The surface that the binder covered ran from an exposed loop and a short strand onto the neighboring helices of the target, a protein from Pelistega suis containing the DBD domain of the RnlA/LsoA bacterial toxin RNases. The binder was a 92-residue miniprotein. All structures and binding effects described here were predicted by computation, and none was measured in a laboratory.

Target sequence: MAGYTQFIPAFEMVKAYGFAYKTHIEISEIDGIIGSLNLPVNYPNAAVTLLKQAALSLRTLEKSSNSEFDYTHYVHPAYRALEGHIKFLFEQMGYHIDELSVGGNHFDKDKGTSVFFLKTKKLKEHGLAARLTSGYNLYCANRHKASHFGEILGEIDTTLLIESPEDAKHRIKEVFEEIKF

Starting binder sequence: QNYDIDYSKEGLKYLMKKTKYILKNNPNLTPKQRRELQQLFFLFKRMYKYYFGDDDDDVDFKLDDGIDEDDFDDGDFNYNTMRRYVRWLFRQ

Co-folded model of the target and the binder:
């Protein structure tokens, strides 16, 4: 750094450095967010990494004033972590979920709503069934819509876009609340 | 935050009965609330039949207003909606 000269006013140079410096996110901020989730000691390391990335996205959105056209990329790590969370819950219940699945074969969708529920009595009676069902429903409501182009219906399409930073932040926080132990 | 819905035979019967009672007796329901509670009732009815079969002797599967289950198909009614109304029911 060439150091501060006396001209341009030192106040404005400090503002420029302070602005750039204030967009920096400290690891301790991320660790604080992750710590608040109270994750079990055997939680998957990849899921923790994805949650850290989601926390970074959240802090970035909170500190940035930049406009973007689509905020979906900020929420992807959160939903990937949610997938890992669902698989973790299944493993704790004695079930293994393959790489290409999130365990959907254990759920049915209600034909009159968008509510999913566990197929088998053994699963629904497990102490983790409520967490598993809640997590799966959140995943289904959001992950597919956020990851897939919609349908083209004539001159319009049905693609879900996340067009505001407030929506993206809300979705990340929603995943954190779902995962929190 | 993770409210646990009792999916047992008794739990679903209680939820259907409570929902029907509120629909009948709460004068302050907005039209939107009334519609969503009707959908909630039919959701629990379908779950009951899914897990326990069509056991008509134990449960009144009809709403008093003559609304037919087939008239309700609301893809926007999701799990979060269900949980909010269940929590609300237990406060009533």
């Amino acid at each position: 750094m060439a150091g501060y000269t006396q001209f341009i006013p030192a106040f404005e140079m400090v503002k420029a450095y302070g602005f750039a410096y204030k967009t920096h996110i400290e690891i301790s901020e991320i660790d604080g967010i992750i710590g608040s989730l109270n994750l079990p000691v055997n939680y998957p390391n990849a899921a923790v990494t994805l949650l850290k990335q989601a926390a970074l996205s959240l802090r970035t959105l909170e500190k940035s004033s930049n406009s973007e056209f689509d905020y979906t990329h900020y929420v992807h790590p959160a939903y990937r972590a949610l997938e890992g969370h669902i698989k973790f819950l299944f493993e704790q219940m004695g079930y293994h979920i393959d790489e290409l699945s999130v365990g959907g074969n254990h759920f049915d969708k209600d034909k009159g709503t968008s509510v999913f529920f566990l197929k088998t009595k053994k699963l629904k009676e497990h102490g983790l069934a409520a967490r598993l069902t809640s997590g799966y429903n959140l995943y289904c409501a959001n992950r597919h819509k956020a990851s897939h182009f919609g349908e083209i219906l004539g001159e319009i399409d049905t693609t879900l876009l996340i067009e505001s930073p407030e929506d993206a932040k809300h979705r990340i926080k929603e995943v954190f609340e779902e995962i929190k132990f | 935050q993770n409210y646990d819905i009792d999916y047992s035979k008794e739990g679903l019967k209680y939820l259907m009965k409570k929902t029907k009672y509120i629909l009948k007796n709460n004068p302050n329901l907005t039209p939107k609330q009334r519609r969503e509670l009707q959908q909630l009732f039919f959701l629990f009815k379908r779950m009951y039949k899914y897990y326990f079969g069509d056991d008509d002797d134990d449960v009144d599967f009809k709403l008093d207003d003559g609304i037919d289950e087939d008239d309700f198909d609301d893809g926007d009614f999701n799990y979060n909606t269900m949980r909010r109304y269940v929590r609300w029911l237990f406060r009533q």

At the start, the binder's second helix lay along target residues D108 to K124, the loop before its third helix followed the target's G112 to V115, and the third helix met the target's T133, S134 and N137. Every residue numbered above 100 belongs to the target, and the rest to the binder. Each variant was compared with the baseline, the best design up to that point.

Predicted binding by the Y50→Q + D74→N variant trailed that of the baseline. In the second helix, Y50 had hydrogen-bonded to the target's D108 and rested against F117 and K119. Glutamine kept F117 and bonded to the K119 backbone, but gave up D108. In the loop, N74 only grazed G112, and elsewhere Y7 lost its backbone bond to K124. A flexible amide may have covered the target's strand less well than a ring.

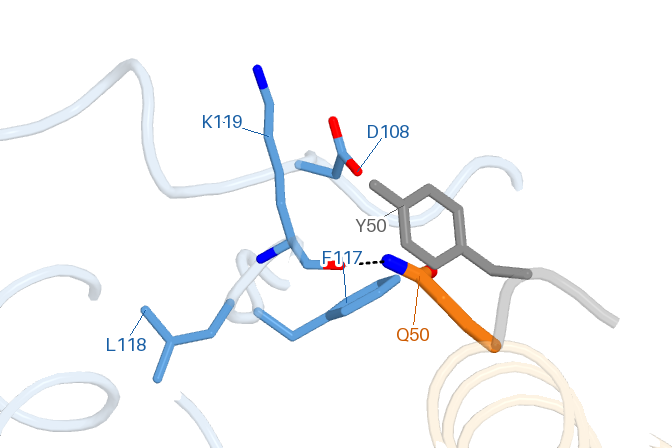
Y50→Q beside the target's D108, F117 and K119, with the old side chain in gray, the new one in orange and target residues in blue. In every panel, a dashed line is a polar contact in that particular model; the description keeps to bonds found in a majority of the models.

Judged against the baseline, the D73→N + R83→E variant's modelled hold on the target was far looser. No reliable bound arrangement emerged. D73, in the loop, had only brushed G112, whereas R83, in the third helix, had hydrogen-bonded to S134. Reversing a charge near the target's acidic E178 was a plausible cause, though the mutations were not separated.

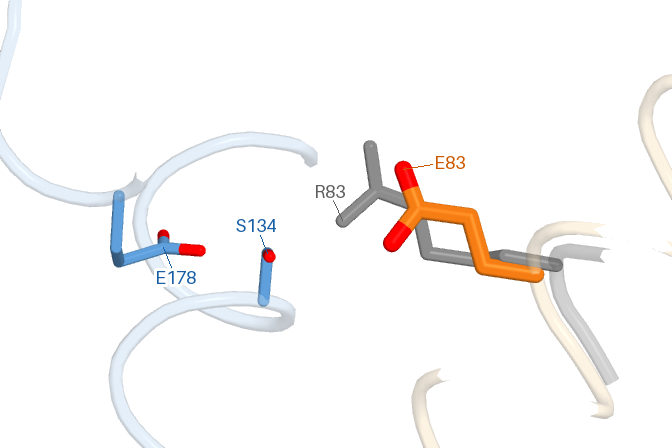
R83→E, overlaid on the earlier design's pose, near the target's S134 and E178.

For the binder carrying N2→L + Q39→R, the predicted association was on par with the baseline. N2, in the N-terminal loop, had only skimmed R131, and Q39, in the second helix, had bonded to the G112 backbone. Neither replacement made a lasting contact, which suggested that these interactions were dispensable. The starting design stayed as the baseline.

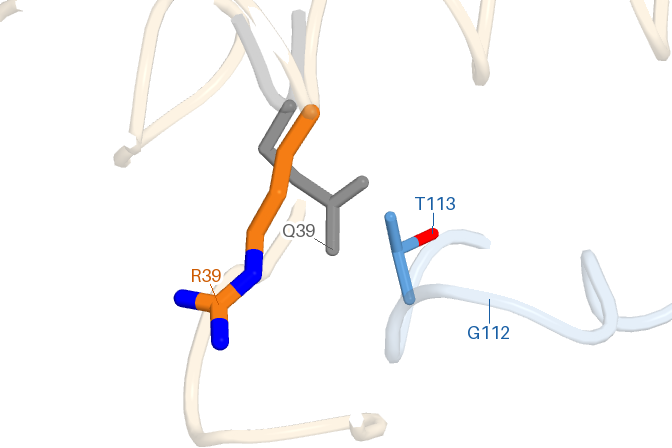
Q39→R near the target's G112 and T113.

R46→K + Y79→R was computed to be strongly unfavorable for binding. The model could not place this binder with any certainty. R46 had formed a salt bridge with the target's D110 and lain against K111, while Y79 had covered T133, S134 and N137. Lysine kept the charge but lacked arginine's reach and flat guanidinium group, and arginine at 79 put a flexible cation in place of a ring. Either could have been responsible.

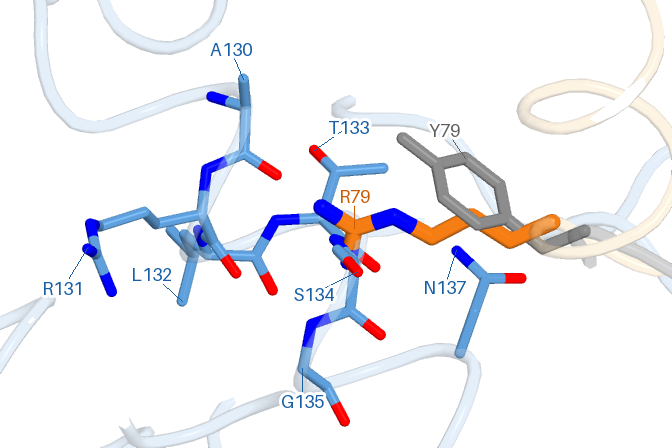
Y79→R, overlaid on the earlier design's pose, against the target's T133, S134 and N137.

The N2→A + L43→Y variant was predicted to bind the target worse. L43, in the second helix, had sat against D110 and V115. Tyrosine kept both and reached T113, while A2 stayed clear of the target. Q1 and Y50 also gained bonds to the target's backbone, so the contacts did not explain the decline.

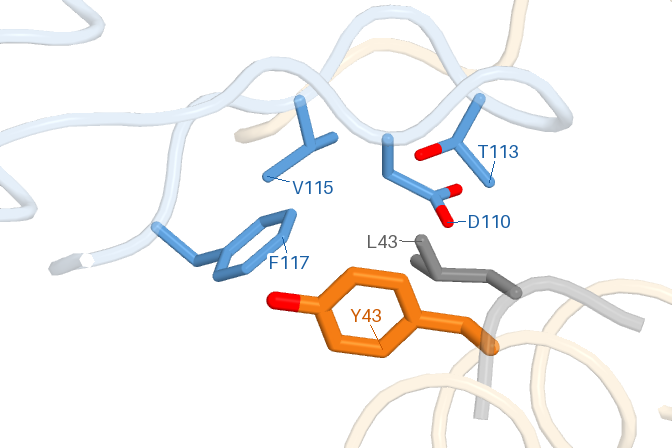
L43→Y among the target's D110, T113, V115 and F117.

Relative to the baseline, Y50→F + F77→Y was likely to be highly detrimental to binding. The complex had no dependable geometry. Phenylalanine at 50 lacked the hydroxyl that had bonded to D108. F77 had nestled against T113 and V115 while pairing its backbone with S114, and an added hydroxyl may have crowded that site. Chemically modest changes were costly here, at least together.

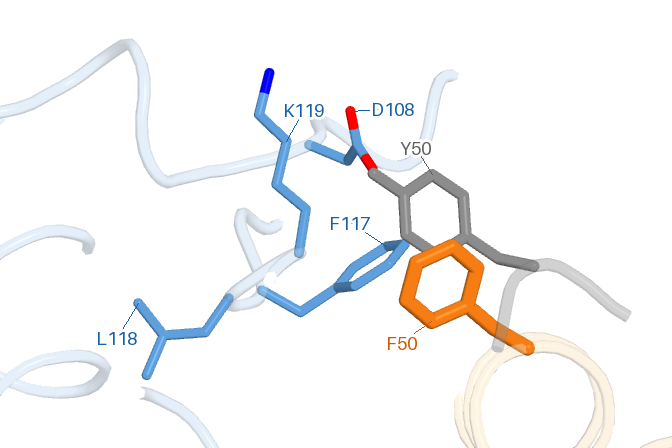
Y50→F beside the target's D108, F117 and K119.

Modelled binding by the S8→D + R46→E variant fell far behind that of the baseline. No convincing complex formed. S8, in the N-terminal loop, had been only marginally in touch with K124. The likelier cause was glutamate at 46, which would have turned the salt bridge with the target's D110 into a repulsion between like charges.

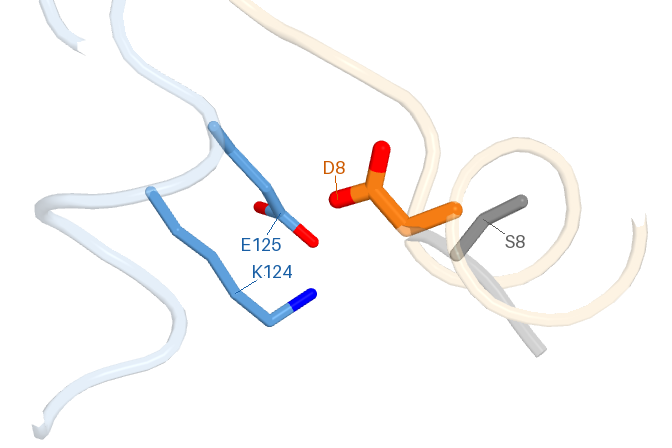
S8→D, overlaid on the earlier design's pose, near the target's K124 and E125.

Against the baseline, the Y7→A + L43→D variant's predicted grip was much weaker. Its position on the target was left unresolved. Y7 had bonded to K124 through its backbone, which alanine could in principle still do, although the ring may have helped position the loop. Aspartate at 43 would have placed a negative charge beside the acidic D110 and the nonpolar V115, a poor match for both.

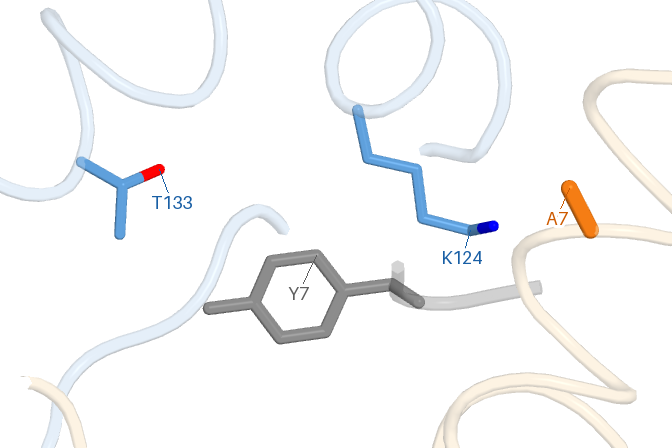
Y7→A, overlaid on the earlier design's pose, with the target's K124 and T133.

With M47→W + Y51→D, the computed association roughly matched the baseline. Both positions lay in the second helix. M47 had touched F117, and the larger tryptophan spread over V115, F117 and T133. Y51 had bonded to the L118 backbone and leaned on K124, whereas aspartate formed a salt bridge with that lysine. N78 and N80 gained contacts, while Y7 lost K124 and Y79 lost T133. Gains and losses may have cancelled, and neither mutation was kept.

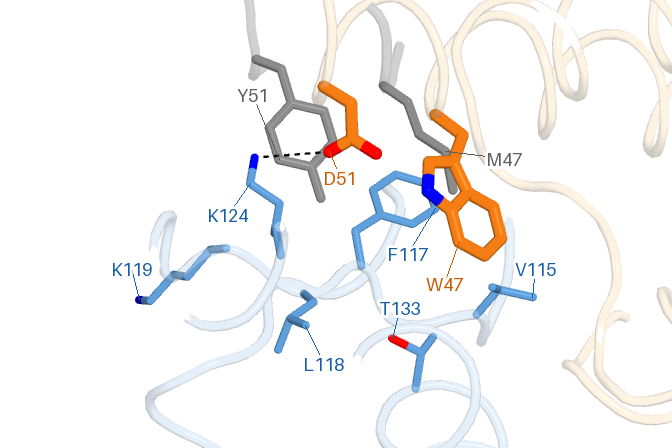
M47→W + Y51→D with the target's V115, F117, L118, K124 and T133.

Y50→H + D74→N was predicted to be favorable for binding. Histidine gave up the bond to D108, stayed against F117 and hydrogen-bonded to the K119 backbone. N74 settled onto G112, and Y51 gained contact with T120. This design differed from the Y50→Q variant only at position 50, so histidine outperformed glutamine there, perhaps because it offered the same backbone bond from a flat, rigid ring. Its advantage over tyrosine could not be separated from D74→N. Both mutations entered the baseline.

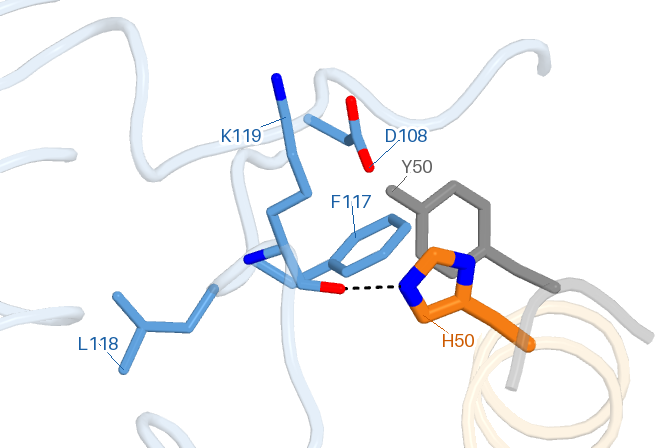
Y50→H beside the target's D108, F117 and K119.

The D73→Y + F90→Y variant was expected to bind the target better. D73 had made no lasting contact in this baseline, but tyrosine lay across K111 and G112 and hydrogen-bonded to the lysine. Next to it, N74 traded its packing for a backbone pairing with G112, and the G75 backbone bonded to S114, although F77 slipped off V115. Position 90, in the third helix, stayed away from the target. The gain therefore probably came from a ring covering the exposed glycine and the lysine's hydrocarbon stem. Both mutations were carried forward.

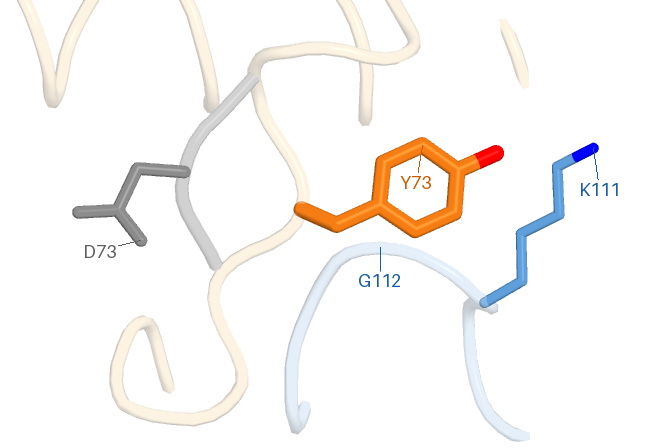
D73→Y at the target's K111 and G112, with the old binder overlaid on the new pose.

Compared with this baseline, Y51→N + D76→E was likely to harm binding severely. The model found no trustworthy placement. Y51 had been bonding to the L118 backbone while lying against T120, K121 and K124, and asparagine was probably too short to do both. D76, in the loop, had no regular contact with the target, which pointed toward position 51.

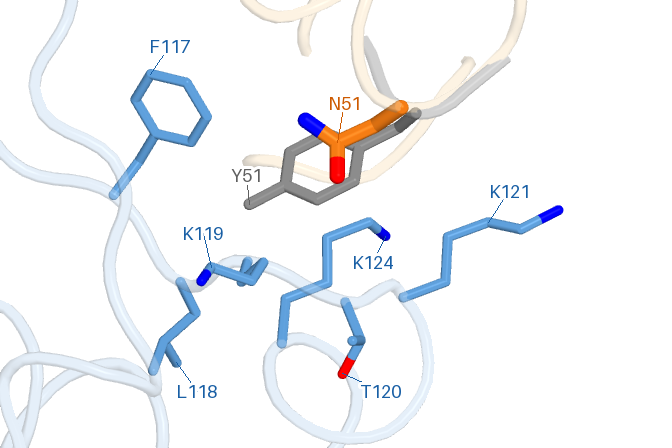
Y51→N, overlaid on the earlier design's pose, among the target's L118, T120, K121 and K124.

Predicted binding by the Y51→E + M82→W variant lagged far behind the baseline. Here too, no bound arrangement was credible. Glutamate could have paired with the nearby lysines, but offered neither tyrosine's broad face nor a hydrogen-bond donor for the target's backbone. M82, in the third helix, had touched V115, and tryptophan may have been too bulky there.

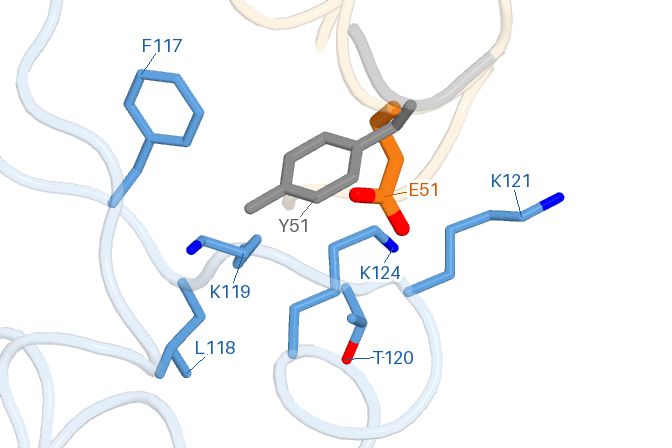
Y51→E, overlaid on the earlier design's pose, among the target's L118, T120, K121 and K124.

Next to the baseline, the F52→Y + G75→P variant's computed hold on the target was firmer. In the second helix, tyrosine kept the contact that F52 had made with K121 and added a hydrogen bond to K124. Proline preserved the backbone bond to S114 and may have stiffened the loop in its bound shape. Y3 gained A130 and F77 returned to V115. R83 lost its bond to S134, which suggested that this bond was not essential. Both mutations joined the baseline, their separate contributions unknown.

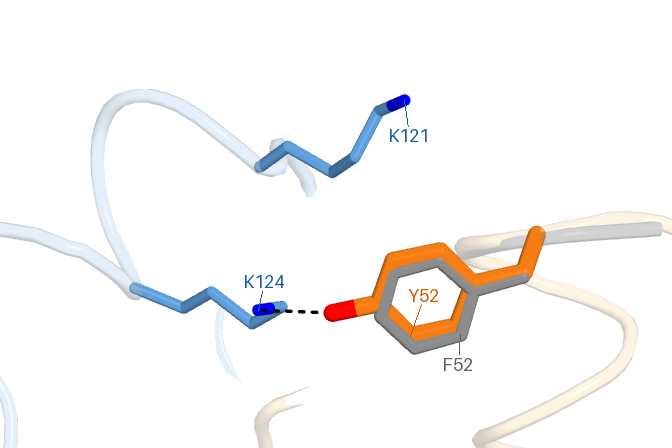
F52→Y beside the target's K121 and K124.

For the binder carrying Y51→D + N78→V, the modelled association was strongly disfavored relative to the baseline. Its pose could not be established. Aspartate again removed the ring and hydroxyl at 51, while valine replaced a loop residue that had only grazed S114 and V115. Y51→D had been tolerated alongside M47→W in the starting design. The tryptophan may have compensated then, or the later designs may have relied more on Y51, or valine may have distorted the loop.

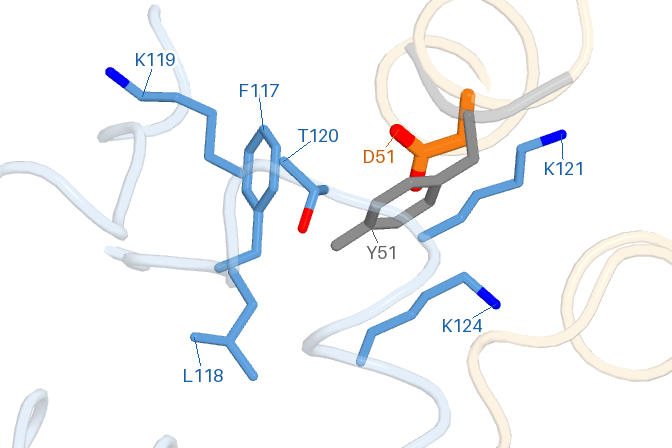
Y51→D, overlaid on the earlier design's pose, among the target's L118, T120, K121 and K124.

D68→K + W88→F was about neutral for predicted binding. Neither the loop position nor the one in the third helix held a contact with the target before or after. E69 gained a salt bridge with K111 and Y73 reached K109, while Y3 left A130, with no clear net effect. The baseline was unchanged.

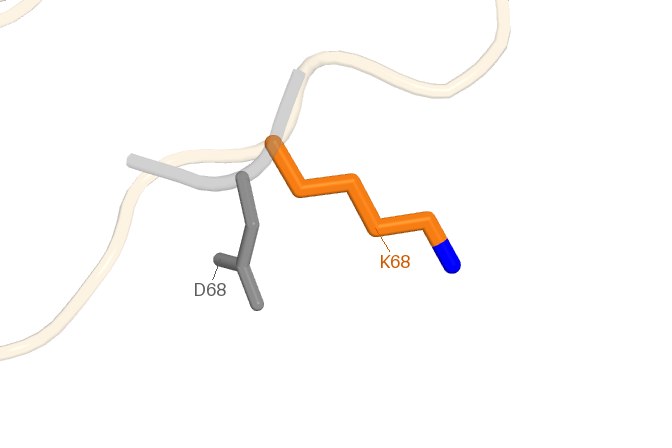
D68→K, with no target residue close enough to be drawn.

The best design overall carried Y50→H + F52→Y + D73→Y + D74→N + G75→P + F90→Y. It was predicted to bind far better than the starting design, and its interface was modelled with confidence.

Final binder sequence: QNYDIDYSKEGLKYLMKKTKYILKNNPNLTPKQRRELQQLFFLFKRMYKHYYGDDDDDVDFKLDDGIDEDDFYNPDFNYNTMRRYVRWLYRQ

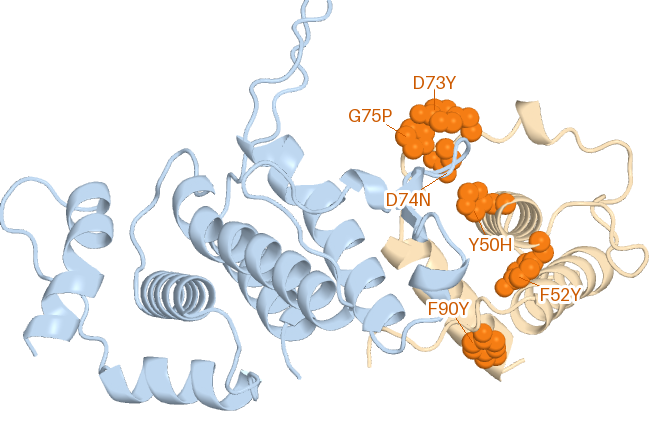
The whole final complex, with the target in pale blue, the binder in pale orange and the side chains that differ from the start as orange spheres.

The predictions favored a binder that bonded to the target's exposed backbone and covered the neighboring side chains with rings, although paired mutations left most individual assignments as inferences. On the second helix, the preferred set was leucine at 43 against the target's V115, arginine at 46 for D110, and a nonpolar side chain at 47 over F117. It continued with histidine at 50 for the K119 backbone, and tyrosines at 51 and 52 for the L118 backbone, K121 and K124. In the loop, the predictions favored Y73 over K111 and G112, followed by N74, P75 and F77 making backbone bonds to G112 and S114. Y79 and M82 completed the cover on the target's T133 to N137 and V115.

The changes to avoid, on these predictions, were acids at binder positions 43, 46 and 83, glutamine at 50, and small polar or acidic replacements for Y51, which were tolerated only alongside M47→W. Tyrosine at 43 and the pairs R46→K + Y79→R and Y50→F + F77→Y were also disfavored. The substitutions tried at 39, 68 and 88 made little predicted difference.